# Designing a minibinder against a glutaredoxin domain-containing protein

The target is a glutaredoxin domain-containing protein: MKVKIYGRTTGCNFCDTAKAICENNSFEMDFIDVVSEGIDGAKLSEICGEPVRQVPQIFVNDEYVPGGCTGFVNGLKEGRWN

Starting binder: SNKYRNFSVEELVSGIVSKLEKVKKKHPEFAKMPYKTRSYVLKAVKEKKIKLLIKALALLVKFVNKDPLISEAIDIALRLLEIMDAEN

This is the structural model for those sequences.
Amino acid sequence: MKVKIYGRTTGCNFCDTAKAICENNSFEMDFIDVVSEGIDGAKLSEICGEPVRQVPQIFVNDEYVPGGCTGFVNGLKEGRWN
Amino acid sequence: SNKYRNFSVEELVSGIVSKLEKVKKKHPEFAKMPYKTRSYVLKAVKEKKIKLLIKALALLVKFVNKDPLISEAIDIALRLLEIMDAEN
């Protein structure tokens, strides 16, 4: 499955955790550093289609997964993308 | 939603360690894990360092097929991550 993560490379333990999960499960991962890409909260909200103020923001198979890393992990536990 | 919201960081760390110790001793899925995964889990439980415990649980996500001990340890870790990232 494809996972896209909008996040920070520093100061974000949830971002680090989401990346580690993808690496350990061999998911195809595209990590987008919002700092280096100049993506502020307004642009991130536009990308997600709803107001958001936090990273990471995660898409699985091009579908937005609300709740960041927690939403991603809960989806995995429920078998949502099997 | 926030079963662990009133737990201290120390209580959350102890909770993760307790769950992983039970998995290590009693769960057949642990014996089937790759050597690297098992070694990392053992190191994380021994040292009780937050970063090691979180990484150990990220390694264990692929083995969470409705195992309540691993699933609950992951829930505790998610609360711990909330606390760590909220303080920044």
């Amino acid at each position: 499955m494809k996972v896209k993560i909008y996040g920070r490379t520093t100061g974000c333990n949830f971002c680090d955790t989401a990346k580690a999960i993808c690496e350990n499960n061999s998911f195809e991962m595209d990590f987008i550093d919002v700092v280096s890409e100049g993506i502020d909260g307004a642009k991130l909200s536009e990308i997600c289609g709803e107001p958001v103020r936090q990273v990471p923001q995660i898409f699985v198979n091009d579908e937005y997964v609300p709740g960041g890393c927690t939403g991603f992990v809960n989806g995995l536990k429920e078998g949502r993308w099997n | 939603s926030n079963k662990y919201r009133n737990f201290s960081v120390e209580e959350l760390v102890s909770g993760i360690v307790s769950k992983l110790e039970k998995v290590k001793k009693k769960h057949p899925e642990f014996a089937k894990m790759p050597y690297k995964t098992r070694s990392y889990v053992l190191k994380a439980v021994k040292e009780k360092k937050i970063k090691l415990l979180i990484k150990a649980l990220a390694l264990l996500v692929k083995f969470v097929n409705k195992d309540p001990l691993i699933s609950e340890a992951i829930d505790i870790a998610l609360r711990l991550l909330e606390i760590m990232d909220a303080e920044n």

All structures and outcomes here are computed rather than measured, with each effect judged by comparing predicted interfaces.

1. Q: With the starting binder as the baseline, what comes of tryptophan in place of Val61 on helix 3 and tyrosine in place of Val64 in the following loop?

A: The pair is predicted to diminish binding and is dropped. Position 61 trades the target's Ile21 for Lys77, while position 64 loses its hold on Lys77. Either lost contact could matter.

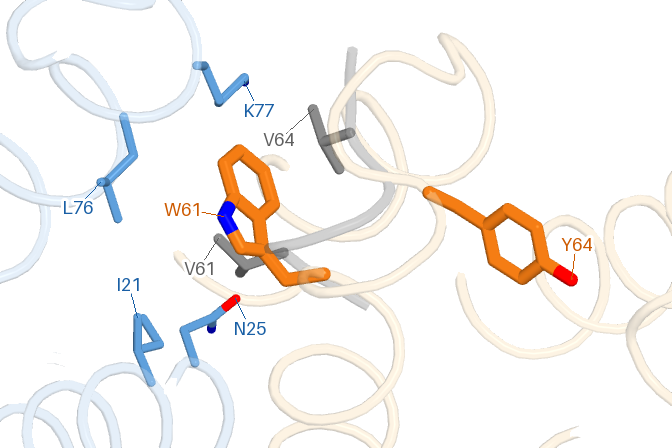
Tryptophan and tyrosine in place of Val61 and Val64 (old side chains gray, new orange), with the target's Ile21, Asn25, Leu76 and Lys77 in blue. Dashes in these pictures mark polar contacts in a single prediction; the text goes by what most predictions agree on, which may be fewer bonds.

2. Q: What about alanine in place of Ser14, glutamate in place of Lys36 and asparagine in place of Asp85?

A: Predicted binding diminishes sharply, so the baseline stays. Only Asp85, on helix 4, touches the target, hydrogen bonding to its Asn13 side chain and the backbone of Asn13 and Phe14. Asparagine merely rests against Phe14. A negative charge plausibly suits this spot at the start of a target helix, though the other replacements may contribute.

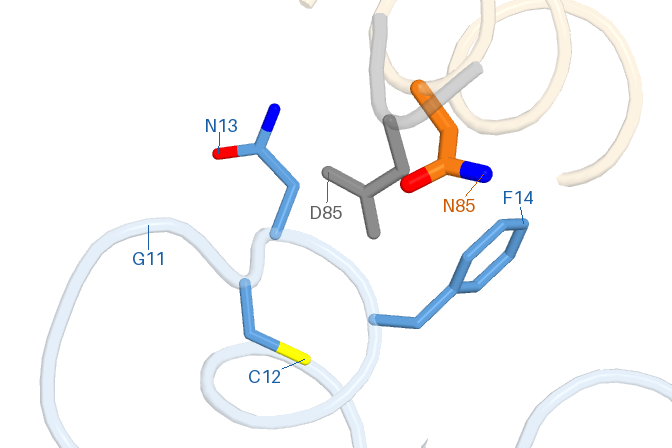
Asparagine in place of Asp85, with the target's Gly11, Cys12, Asn13 and Phe14.

3. Q: On helix 3, how do glutamine in place of Leu53 and threonine in place of Ile54 fare?

A: They are predicted to boost binding and enter the baseline. Gln53 has no lasting target contact, and Thr54, like isoleucine, touches the target's Thr17. The binder's Ile50 and Leu57 now reach the target's Asn13 and Thr17, while contacts with its Asn24, Thr70 and Lys77 drop away. The binder may sit differently, but neither replacement can be singled out.

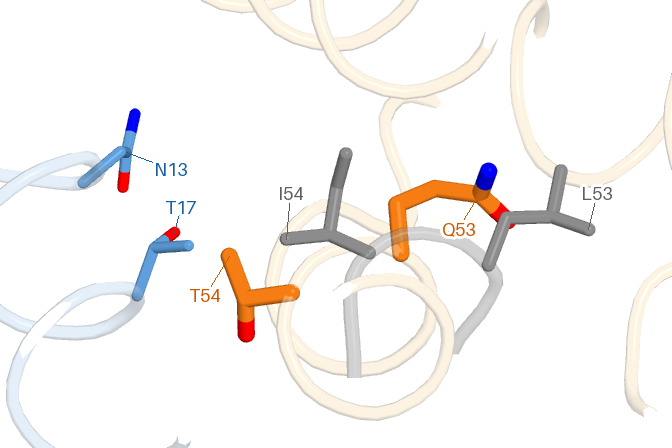
Glutamine and threonine in place of Leu53 and Ile54, with the target's Asn13 and Thr17.

4. Q: What does aspartate in place of Val17, on helix 1, do?

A: It boosts predicted binding and is carried forward. Neither side chain stays in touch with the target, so contacts do not explain the gain.

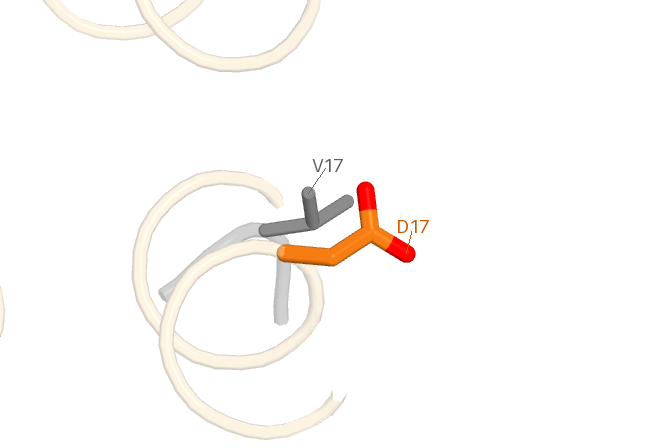
Aspartate in place of Val17, with no target residue near enough to draw.

5. Q: What follows from tyrosine in place of Phe30, valine in place of Pro34 and isoleucine in place of Thr54?

A: A boost in binding is predicted, making this design the baseline. Positions 30, in a loop, and 34, on helix 2, lie outside the interface. The restored isoleucine adds the target's Asp16 to threonine's contacts with Asn13 and Thr17, and the binder's Leu78 shifts from the target's Val73 to Thr70. Exchanges in both directions at position 54 accompany gains, so the companion replacements may be responsible.

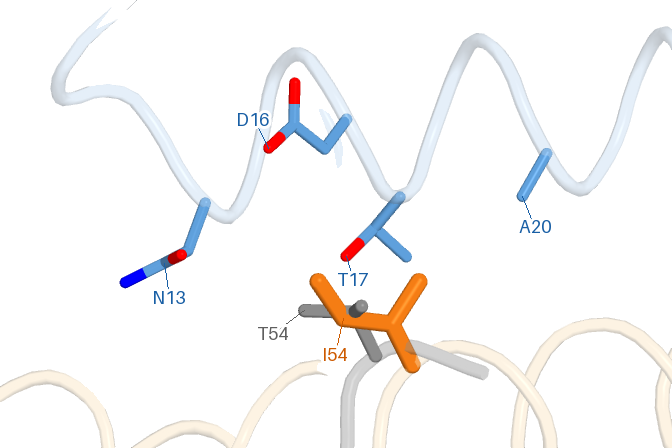
Isoleucine in place of Thr54, with the target's Asn13, Asp16, Thr17 and Ala20.

6. Q: How does the binder respond to tryptophan in place of both Ile54 and the loop residue Asn65?

A: This design is predicted to diminish binding greatly and is set aside. Trp54 additionally reaches the target's Ala20. Where asparagine only grazes the target, Trp65 lies against its Leu76 and Asn82 and hydrogen bonds to the Leu76 backbone. Despite these added contacts, the rings may be too bulky.

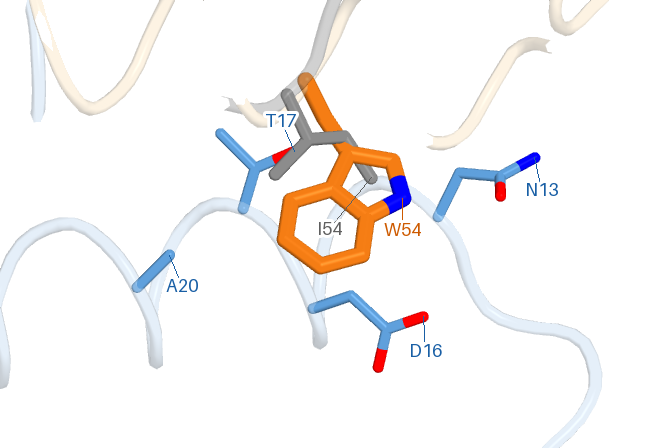
Tryptophan in place of Ile54, with the target's Asn13, Asp16, Thr17 and Ala20.

7. Q: What is the effect of threonine in place of Asp75, on helix 4?

A: Predicted binding is essentially unchanged, and aspartate stays. A salt bridge to the target's Lys77 becomes a hydrogen bond, suggesting that a neutral polar partner suffices.

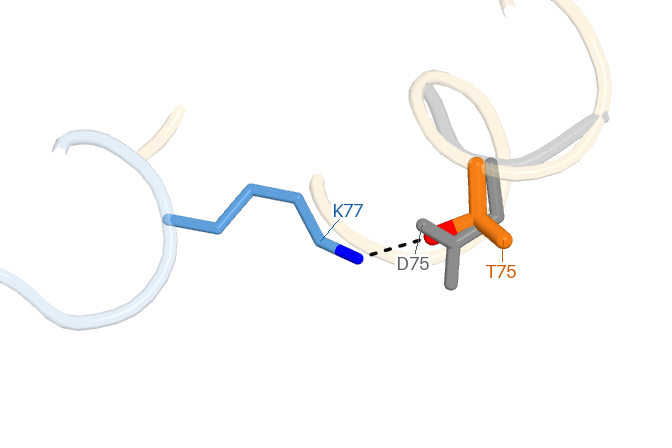
Threonine in place of Asp75, with the target's Lys77.

8. Q: What about glutamine in place of Ala58, serine in place of Leu59 and glutamate in place of Asp75?

A: Together they diminish predicted binding severely, and none is kept. On helix 3, Gln58 loses alanine's contact with the target's Ile21, and Ser59 gives up a faint touch on its Asn24. Glu75 preserves the salt bridge. A long polar side chain may fit the nonpolar patch around Ile21 poorly, although its effect is not isolated.

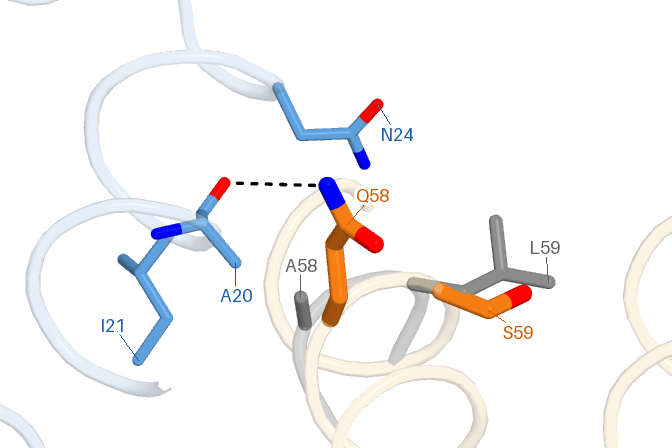
Glutamine and serine in place of Ala58 and Leu59, with the target's Ala20, Ile21 and Asn24.

9. Q: How do valine in place of Ala58, lysine in place of Val64 and glutamine in place of Ala86 compare with the baseline?

A: They leave predicted binding about level and are not adopted. Val58 still meets the target's Ala20 and Ile21 but loses the backbone hydrogen bond to its Asn24. Lys64 keeps the target's Leu76 but not Lys77, and Gln86 is outside the interface. New hydrogen bonds from the binder's Asn65 may offset the losses.

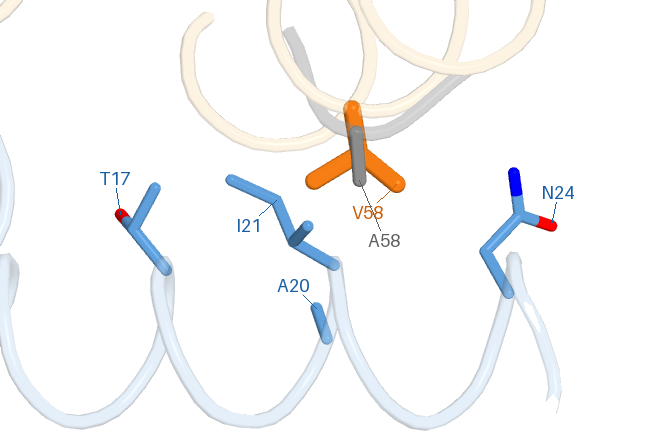
Valine in place of Ala58, with the target's Thr17, Ala20, Ile21 and Asn24.

10. Q: What comes of tyrosine in place of Leu59, tryptophan in place of Val64 and serine in place of Asp85?

A: Binding is predicted to diminish, so the baseline holds. Tyr59, like leucine, only brushes the target's Asn24, while Trp64 extends to its Gly79 and Asn82. Ser85 keeps a hydrogen bond to the target's Asn13 but no longer touches Phe14. Losing aspartate is again a plausible, unproven cause.

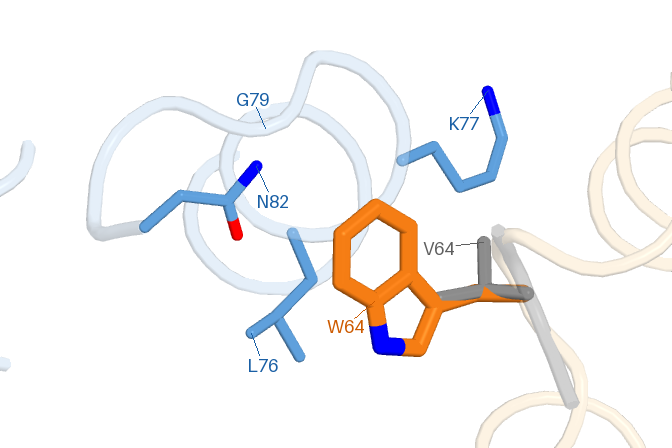
Tryptophan in place of Val64, with the target's Leu76, Lys77, Gly79 and Asn82.

11. Q: What does methionine in place of Leu78, on helix 4, do?

A: It makes little difference to predicted binding, and leucine remains. Methionine touches the target's Val73 as well as Thr70, but either hydrophobic side chain seems adequate.

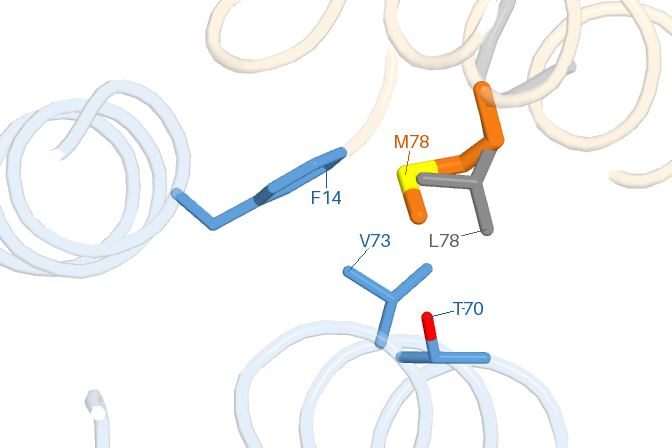
Methionine in place of Leu78, with the target's Phe14, Thr70 and Val73.

12. Q: How do valine in place of Ile50, glutamate in place of Lys51 and serine in place of Asn65 fare?

A: Predicted binding holds roughly steady, and the baseline stands. On helix 3, Val50 still meets the target's Asn13, while Glu51 loses lysine's salt bridge to its Asp16. Ser65 sheds only faint contacts. The bridge therefore appears dispensable in this combination.

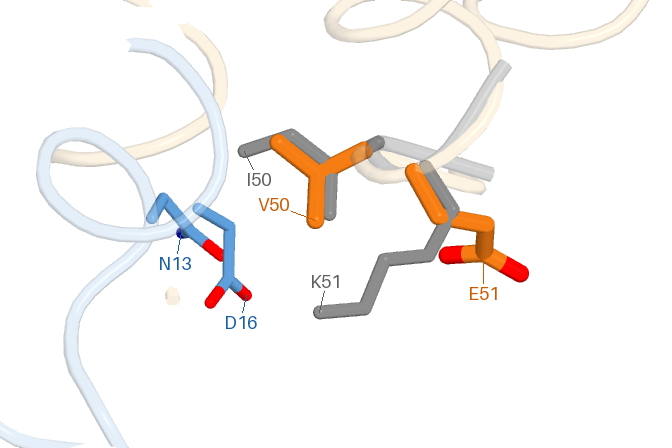
Valine and glutamate in place of Ile50 and Lys51, with the target's Asn13 and Asp16.

13. Q: What follows from tryptophan in place of Ile54 with methionine in place of Leu59?

A: The pair is predicted to diminish binding steeply and is discarded. Trp54 exchanges the target's Asn13 for Ala20, while position 59 still only skims its Asn24. Both designs with Trp54 suffer heavily, which points toward bulk at this position.

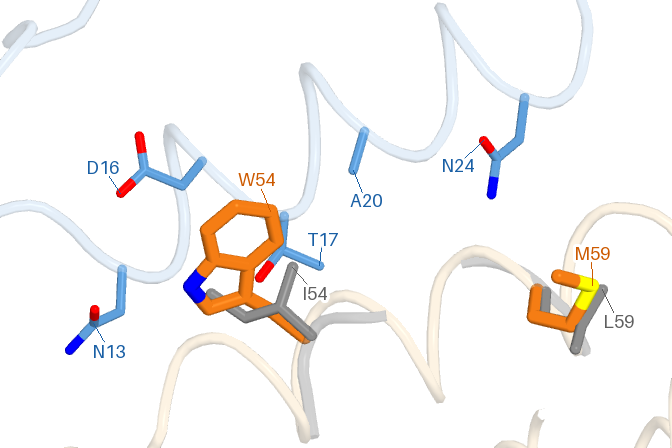
Tryptophan and methionine in place of Ile54 and Leu59, with the target's Asn13, Asp16, Thr17, Ala20 and Asn24.

14. Q: What about arginine in place of Ile54?

A: Arginine diminishes predicted binding, so isoleucine stays. It forms a salt bridge with the target's Asp16 and reaches Ala20, but loses Asn13, and the binder's Leu57 leaves the target's Thr17. The charge pair apparently cannot make up for a poorer fit.

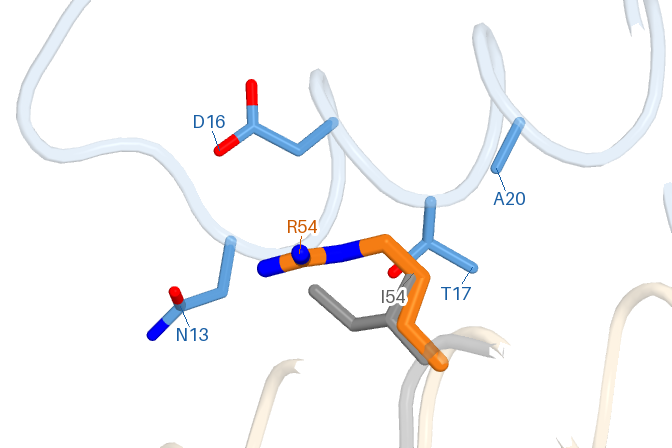
Arginine in place of Ile54, with the target's Asn13, Asp16, Thr17 and Ala20.

15. Q: What is the effect of glutamate in place of Leu42, on helix 2?

A: No appreciable change in binding is predicted, and leucine is retained. Neither residue has a lasting contact with the target.

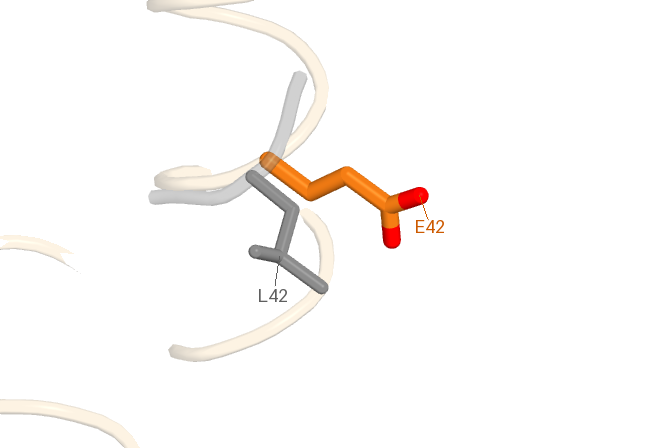
Glutamate in place of Leu42, with no target residue near enough to draw.

16. Q: On helix 4, how do proline in place of Ser71 and methionine in place of Leu78 fare?

A: Predicted binding stays much the same, and neither is kept. Pro71 rests against the target's Lys77, which serine only grazes, and Met78 adds the target's Phe14, Cys69 and Val73 to Thr70. Broader contact brings no evident gain.

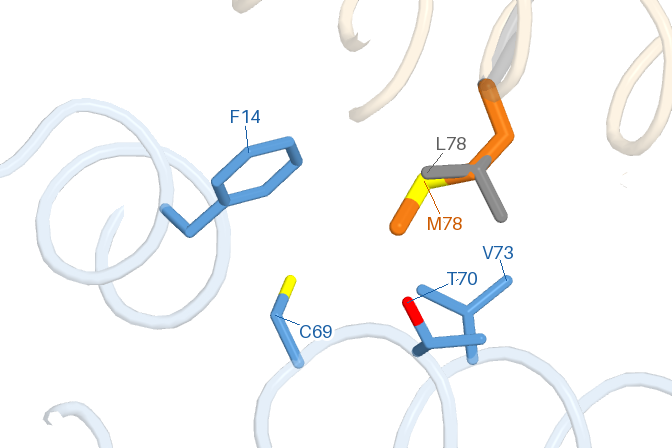
Methionine in place of Leu78, with the target's Phe14, Cys69, Thr70 and Val73.

The best overall is design 5, predicted to bind far better than the start: SNKYRNFSVEELVSGIDSKLEKVKKKHPEYAKMVYKTRSYVLKAVKEKKIKLQIKALALLVKFVNKDPLISEAIDIALRLLEIMDAEN

It carries Asp17, Tyr30, Val34 and Gln53, and its interface is modelled with confidence. None of these residues steadily touches the target, so they may act indirectly, through the binder's fold or positioning.

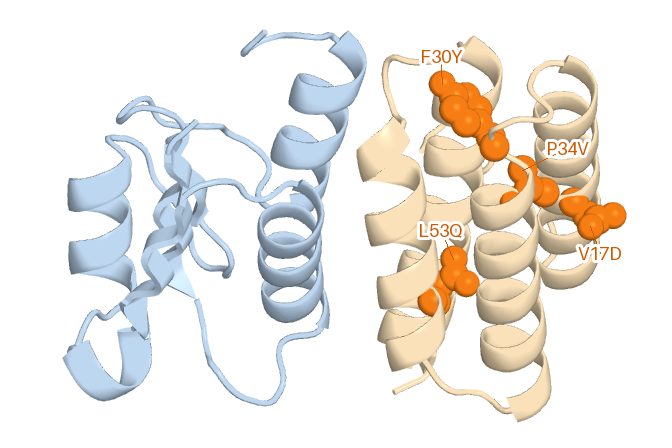
The final complex, with the target pale blue, the binder pale orange and side chains that differ from the start as orange spheres.

The predictions favor an interface carried by the binder's helices 3 and 4 and the loop between them. On helix 3, they favor modest size: isoleucine, or perhaps threonine, at 54 against the target's Asn13 and Thr17, and alanine or valine at 58 against its Ala20 and Ile21. Valines at 61 and 64 cover the target's Ile21, Leu76 and Lys77.

On helix 4, they favor aspartate at 85 beside the target's Asn13 and Phe14, where the binder's Leu81 and Glu82 also rest on the ring. Position 75 accepts aspartate or threonine opposite the target's Lys77, and position 78 accepts leucine or methionine opposite its Thr70.

The predictions argue against arginine at 54. On the less certain evidence of combined replacements, they also discourage tryptophan there, glutamine at 58, large aromatics at 61 and 64, and removing the charge at 85.